The target is a MafI family immunity protein.

Target sequence: MMVLKIDESKLLTDMYSDEYFPNHLVDKLKSILLTACKEIESQKPKKLEELYTITCQATELINDLQGEFEESDSEIETVARDDIVSSFEYIATMYGFTNADLEELVATRDW

Starting binder sequence: DDDDDDDRRERRLEIYKLLRLIDREFYELDYGLRYYYRLRRRYKNPDRYFRDLYNFVDRKIEKIERYLRKIERLLRRL

Structure prediction before any mutation:
């Protein structure tokens, strides 16, 4: 999936390199992030509130993956949270939002 | 019986797996304490910071306790 401003290889790098996280589930997580990038490109948010709506919708889809991680003896915990938040920060920055609040980007998380 | 020996071997393997999962949780706990310390001044709401930190630690301890209870049950059947 091609997005205009995002280098996919910069997403979720810590999770990919950690055996604790099954690669096929990290792939699903990356797909959610790339879909969020496409929404940002389509909607062209002008305000942080509009950006947060998109990233929180993506976060809710990430919430839905938790059961699959648990079934694989894995979990979205602090290492994963750090990597996901860093990936959202990279996305926000590349789309011109260098002042995004990291907690607001993932405000709807239950992890 | 061969079935009983296989069952015992499977229980020992499950105990080893649970111990590795506990080891991961200690890694996550240590990582998370450093992670929240890095974030302490980046939260816009300090009350949310302390709630998130407390909930994180509480969930880690609860998860470790659940793994220990599973190990205890398996040990009783050895």
């Amino acid at each position: 999936m091609m997005v205009l401003k995002i280098d996919e290889s910069k997403l979720l790098t810590d999770m990919y390199s950690d055996e604790y996280f099954p690669n096929h589930l990290v792939d699903k997580l990356k797909s959610i992030l790339l879909t969020a990038c496409k929404e940002i490109e389509s909607q062209k948010p002008k305000k942080l509130e509009e950006l947060y709506t998109i990233t929180c919708q993506a976060t809710e889809l990430i919430n839905d993956l938790q059961g699959e991680f648990e079934e694989s003896d894995s979990e979205i915990e602090t290492v994963a949270r750090d990597d996901i938040v860093s990936s959202f920060e990279y996305i926000a920055t590349m789309y011109g939002f260098t002042n995004a609040d990291l907690e607001e980007l993932v405000a709807t998380r239950d992890w | 019986d061969d079935d009983d020996d296989d069952d015992r071997r499977e229980r020992r393997l499950e105990i080893y797996k649970l111990l590795r999962l506990i080891d991961r949780e200690f890694y996550e706990l240590d990582y998370g304490l450093r992670y929240y310390y890095r974030l302490r001044r980046r939260y816009k709401n300090p009350d949310r910071y302390f709630r998130d930190l407390y909930n994180f630690v509480d969930r880690k301890i609860e998860k470790i306790e659940r793994y220990l209870r599973k190990i205890e049950r398996l040990l009783r059947r050895l």

All structures and outcomes here are computed predictions, and none has been tested by experiment.

## Variant 1

Problem: In the binder's first helix, E25 sits near the like-charged target residues E75 and E77. Y31 rests against target T78, V79 and D82 and hydrogen-bonds to D82. Is E25N/Y31A predicted to make a better binder than the starting design, the first baseline?

Solution: No, a worse one, and the baseline stays. The variant cannot be placed reliably on the target. Losing the tyrosine's contacts may outweigh any relief of charge repulsion, but the effects are not separated.

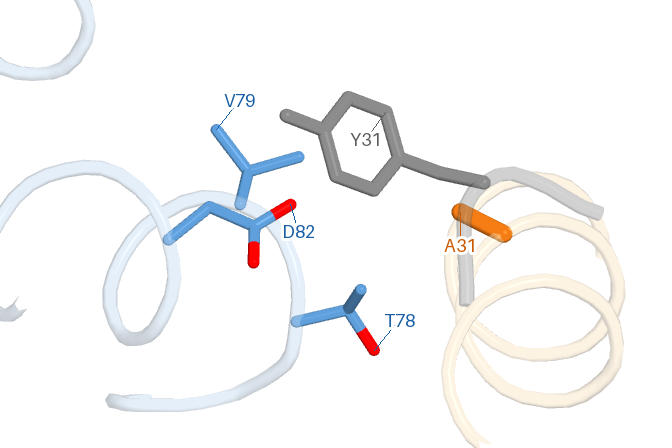
Y31A is shown with the old side chain in gray, the new one in orange, and target T78, V79 and D82 in blue. Here and below, any dashes link polar atoms that lie close in one sampled model; the text counts only contacts that most of the models share.

## Variant 2

Problem: K63, in the binder's second helix, lies against target E75 and forms salt bridges with E75 and E77. Does K63Y improve predicted binding?

Solution: No, it makes predicted binding far worse and is dropped. No dependable bound arrangement emerges. This acidic patch probably needs the lysine's positive charge, which tyrosine lacks.

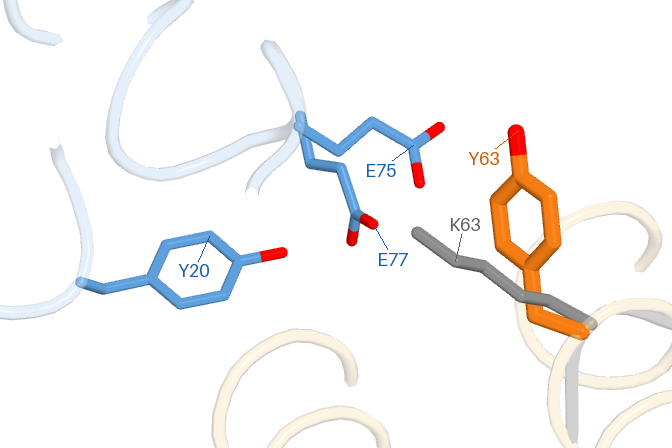
K63Y is overlaid on the baseline pose beside target Y20, E75 and E77.

## Variant 3

Problem: Binder Y31 contacts target T78, V79 and D82. Binder D52, in the second helix, pairs with target R109 but sits near the like-charged E103. Y31A/D52N: good idea or bad idea for binding?

Solution: Bad idea; predicted binding drops sharply, and the baseline stands. The binder's placement becomes uncertain. Removing the ring and neutralizing a salt-bridge partner could each contribute.

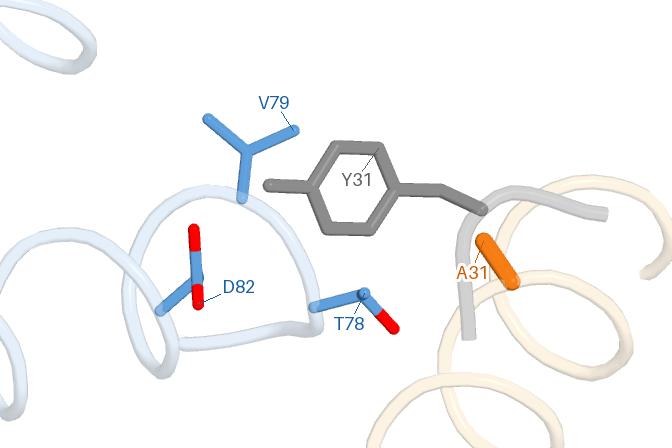
Y31A is shown with target T78, V79 and D82.

## Variant 4

Problem: Binder R24, in the first helix, forms a salt bridge with target D18 and leans on Y20. Binder R59, in the second, only grazes target D110 and W111. Does R24M/R59K make a better binder?

Solution: No, it is predicted to be far worse and is discarded. It has no well-defined pose. Lysine keeps the charge at 59, so losing the charge at 24 seems the likelier cause, though neither mutation is tested alone.

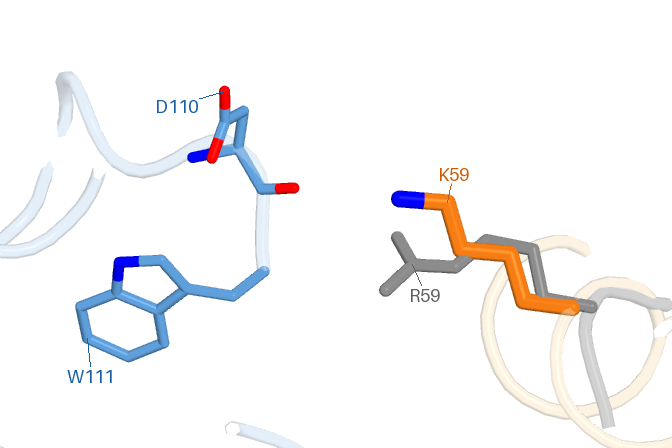
R59K is overlaid on the baseline pose beside target D110 and W111.

## Variant 5

Problem: Binder Y31 covers target T78, V79 and D82, while binder K63 pairs with target E75 and E77. Does Y31A/K63Y improve binding to the target?

Solution: No, computed binding is far worse, so the baseline remains. How the variant would dock is unclear. K63Y is already very damaging alone, so this says little about Y31A.

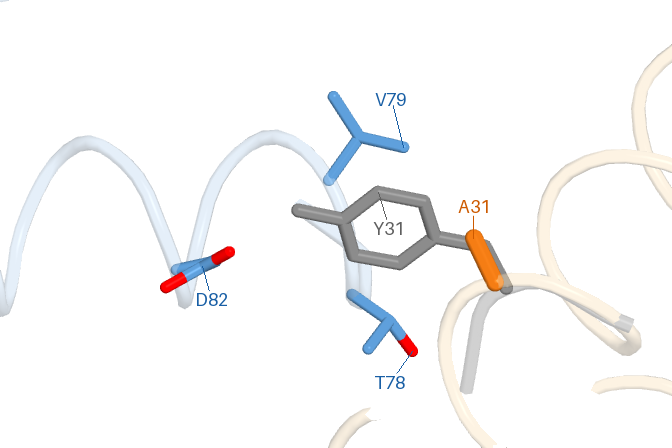
Y31A is overlaid on the baseline pose beside target T78, V79 and D82.

## Variant 6

Problem: Binder L21, in the first helix, just brushes target D73. Is L21R a good idea or a bad idea for binding?

Solution: Good idea; predicted affinity rises, and this becomes the baseline. R21 forms salt bridges with target E75 and E77, and both rests on and hydrogen-bonds to Y20. Elsewhere, binder Y27 meets target V79, while binder F56 leaves target T78. A long, positive side chain probably suits this acidic loop better than a hydrophobic leucine.

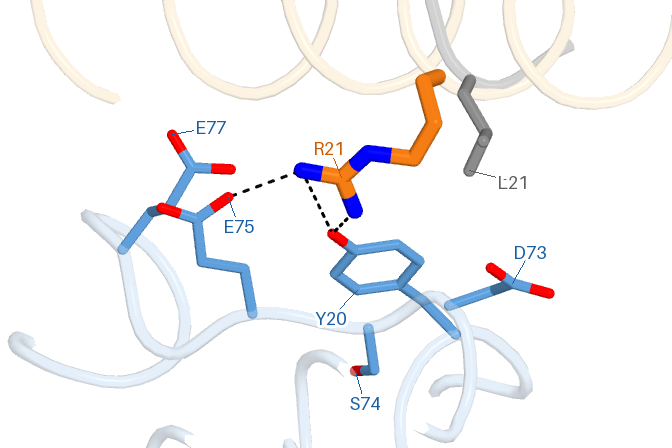
L21R is shown with target Y20, D73, S74, E75 and E77.

## Variant 7

Problem: Binder R24 pairs with target D18 and touches Y20. Binder Y67, in the second helix, has no consistent target contact. Does R24Q/Y67F make a better binder?

Solution: No, the prediction is a far worse one, and neither mutation is kept. No trustworthy pose is found. As with R24M, position 24 loses its charge, which is the likely cause, although Y67F cannot be ruled out.

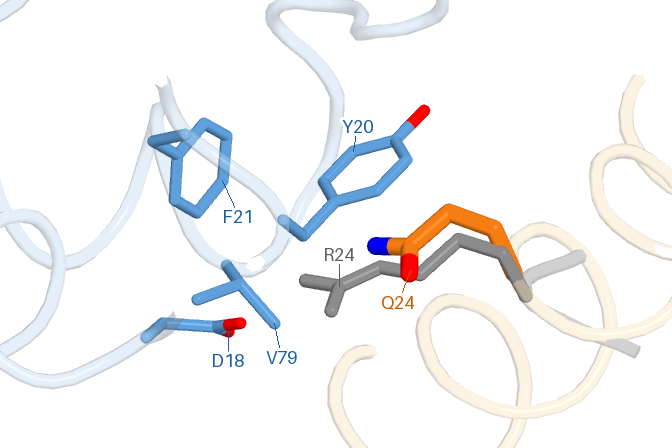
R24Q is overlaid on the baseline pose beside target D18, Y20, F21 and V79.

## Variant 8

Problem: Binder K63 now shares its salt-bridge partners, target E75 and E77, with binder R21. Does K63Y improve binding in this setting?

Solution: No, it makes modelled binding far worse, and the baseline holds. The binder has no reliable placement, suggesting that R21 cannot stand in for the lysine.

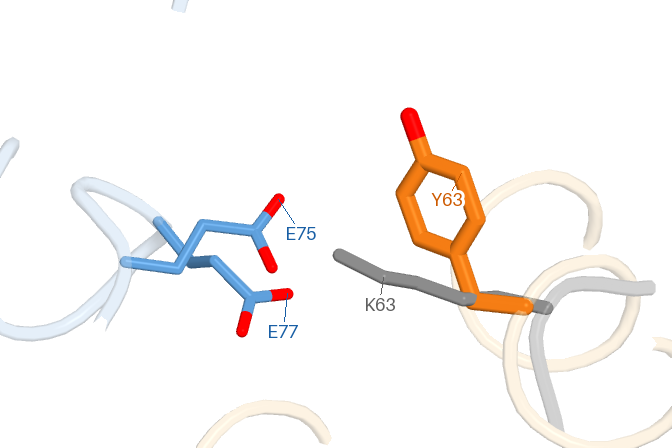
K63Y is overlaid on the baseline pose beside target E75 and E77.

## Variant 9

Problem: In the binder's first helix, R34 makes no lasting target contact, and Y35 presses against target T78, R81 and D82. R34E/Y35M: good idea or bad idea for binding?

Solution: Good idea; expected affinity rises, and both mutations join the baseline. M35 touches target T78 and D82 but not R81, and binder F56 regains target T78. Binder E34 has no regular partner on the target. Flexible methionine may fit here more easily than a bulky ring, but the charge reversal at 34 could also act indirectly.

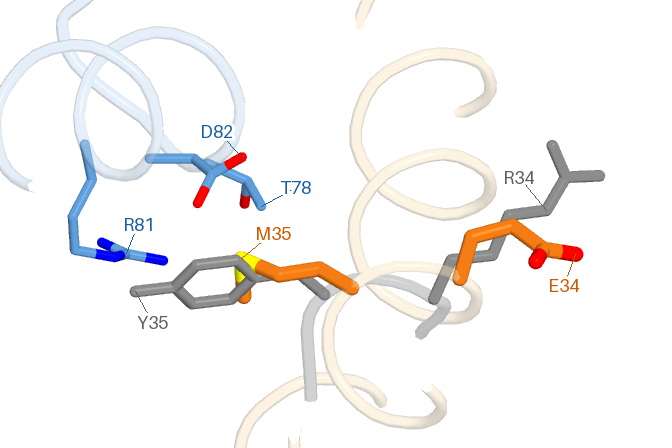
R34E/Y35M is shown with target T78, R81 and D82.

## Variant 10

Problem: Binder E25 lies near target E75 and E77, and binder M35 rests on target T78 and D82. Does E25D/M35Y make a better binder?

Solution: No, it is predicted to be a worse one and is set aside. D25 remains close to the negative target E77, and Y35 adds back the contact with target R81. This fits a preference for methionine at 35, though E25D may share the blame. An added contact need not mean a better fit.

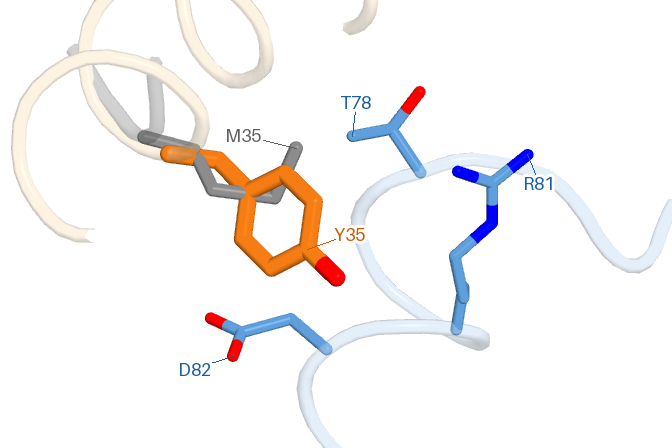
M35Y is shown with target T78, R81 and D82.

## Variant 11

Problem: Binder Y31 and M35 both touch target T78 and D82, with Y31 also reaching V79 and hydrogen-bonding to D82. Does Y31A/M35Y improve binding to the target?

Solution: No, predicted binding is far worse, leaving the baseline unchanged. The bound pose is uncertain. Alanine may leave a gap over target T78 that tyrosine at 35 cannot fill.

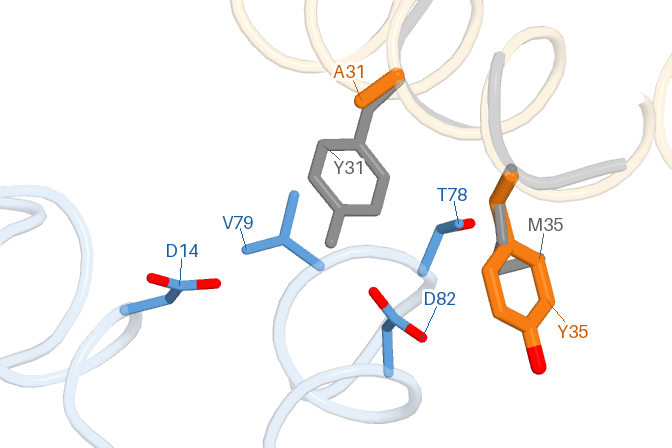
Y31A/M35Y is overlaid on the baseline pose beside target D14, T78, V79 and D82.

## Variant 12

Problem: Binder E28, in the first helix, lies against target E77, T78 and V79 and hydrogen-bonds to the backbone of T78 and V79. Binder Y31 still contacts target T78, V79 and D82. Is E28D/Y31L a good idea or a bad idea for binding?

Solution: Good idea; computed affinity rises, and the pair enters the baseline. D28 hydrogen-bonds to the backbone and side chain of target T78, despite sitting near the like-charged E75 and E77. L31 touches only T78.

The pose shifts. Binder Y36 gains a hydrogen bond to target R109, binder Y43 meets target E103, and binder R48 pairs with target E104. Binder R24, E25 and Y27 move away from target D18, E77 and V79, respectively. The smaller side chains may let the binder settle differently, though neither earns the credit alone. Position 31 apparently does not require tyrosine here.

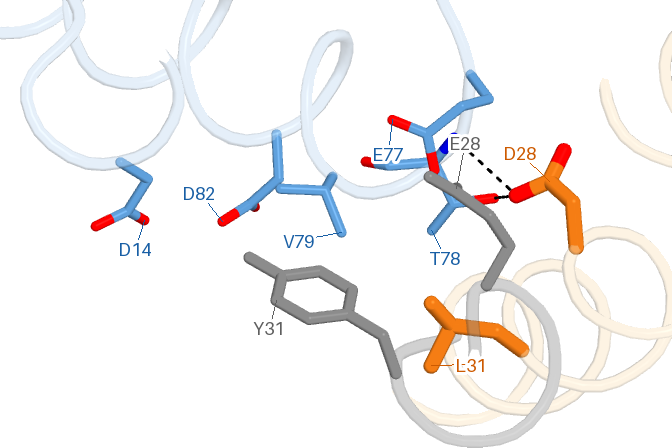
E28D/Y31L is shown with target D14, E77, T78, V79 and D82.

## Variant 13

Problem: In the shifted pose, binder K63 pairs with target E75 but no longer with E77. Does K63Y make this baseline a better binder?

Solution: No, a far worse one by prediction, so lysine stays. No clear docking arrangement appears. The remaining attraction to E75 probably still matters.

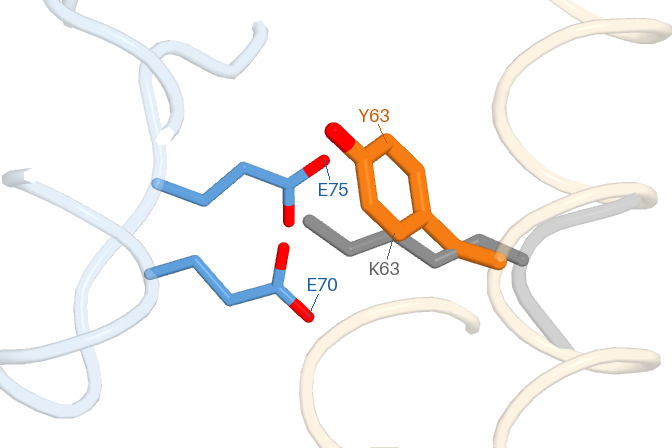
K63Y is overlaid on the baseline pose beside target E70 and E75.

## Variant 14

Problem: Binder R59 now lies against target D110 and W111 and hydrogen-bonds to their backbone, near the like-charged R109. Binder K63 pairs with target E75. Does R59K/K63Y improve binding?

Solution: No, modelled binding is far worse, and both are dropped. The pose is unreliable. Lysine may not reproduce arginine's hydrogen bonds, but K63Y alone could explain the loss.

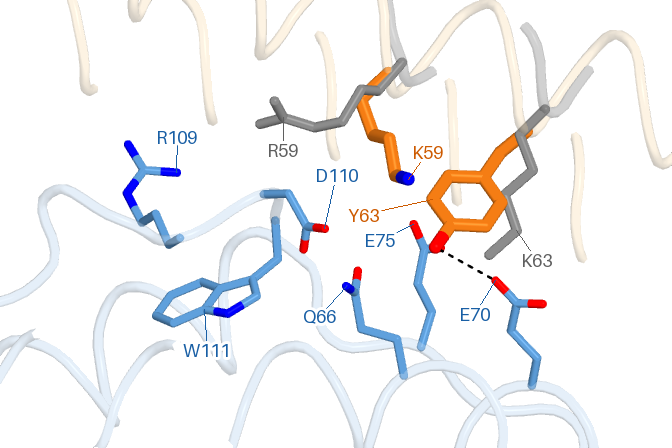
R59K/K63Y is shown with target Q66, E70, E75, R109, D110 and W111.

## Variant 15

Problem: Binder L31 sits against target T78, and binder K63 forms a salt bridge with target E75. L31A/K63Y: good idea or bad idea for binding?

Solution: Bad idea; predicted binding falls steeply, and the baseline is retained. The variant lacks a dependable placement. Trimming leucine may cost packing, but K63Y masks any such effect.

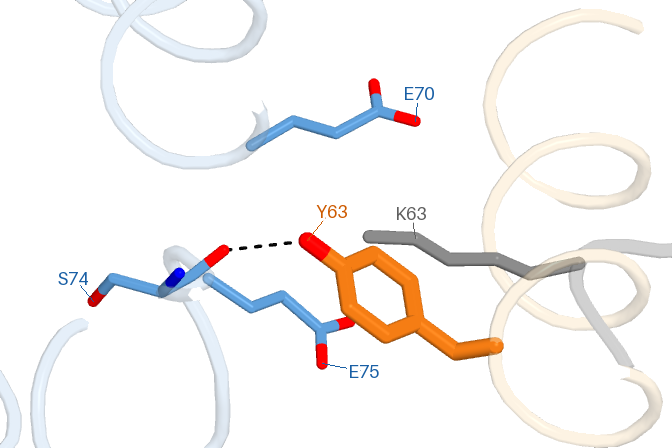
K63Y is shown with target E70, S74 and E75.

## Variant 16

Problem: Binder R21 now pairs with target D73 and hydrogen-bonds to the backbone of E70. Binder D52 forms a salt bridge with target R109. Does R21L/D52Q make a better binder?

Solution: No, it is predicted to be far worse and is not kept. L21 merely rests on target D73, and Q52 hardly reaches target R109. Binder R59 loses its packing on target D110 and its hydrogen bond to W111. Binder R24 regains target D18, and binder D28 and G32 gain backbone hydrogen bonds with target T78. These gains apparently cannot offset the lost salt bridges, and the result agrees with the earlier benefit of L21R.

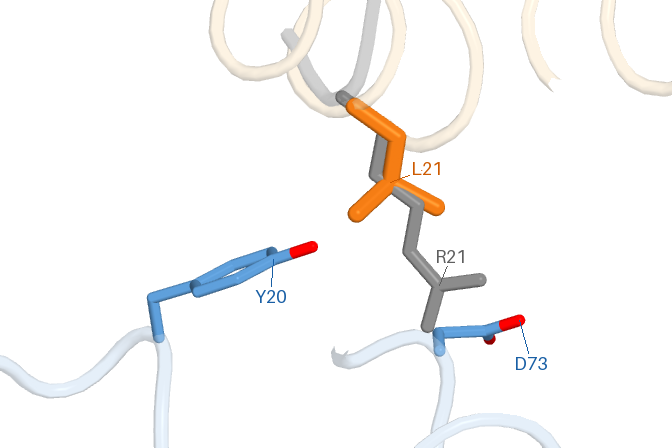
R21L is shown beside target Y20 and D73, with the baseline binder overlaid on the variant's pose.

## The final design

Variant 12, carrying L21R/E28D/Y31L/R34E/Y35M, is the best overall. It is predicted to bind far better than the starting design, and its interface is modelled with confidence.

Final binder sequence: DDDDDDDRRERRLEIYKLLRRIDREFYDLDLGLEMYYRLRRRYKNPDRYFRDLYNFVDRKIEKIERYLRKIERLLRRL

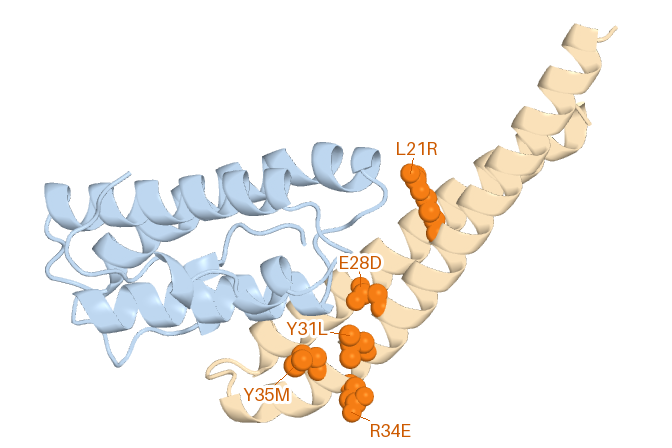
The final complex shows the target in pale blue and the binder in pale orange, with side chains that differ from the start as orange spheres.

## What this target wants

The predictions favor positive side chains facing the target's acidic stretch of E70, D73, E75 and E77. Single mutations support binder R21 and K63 most clearly, and binder R24, K60 and R66 also form salt bridges there.

Around target T78, they favor a short hydrogen-bond acceptor at binder position 28 and medium-sized hydrophobic side chains at 31 and 35, although this evidence comes from paired mutations. Near the target's C-terminus, the modelled interface uses an acidic binder D52 against target R109, a basic binder R48 against target E104, and binder R59 as a hydrogen-bond donor to the backbone of target D110 and W111.

The predictions argue most firmly against tyrosine at binder position 63. Less certainly, since these mutations never appear alone, they also disfavor neutral residues at 24 or 52, alanine at 31 and a return to tyrosine at 35.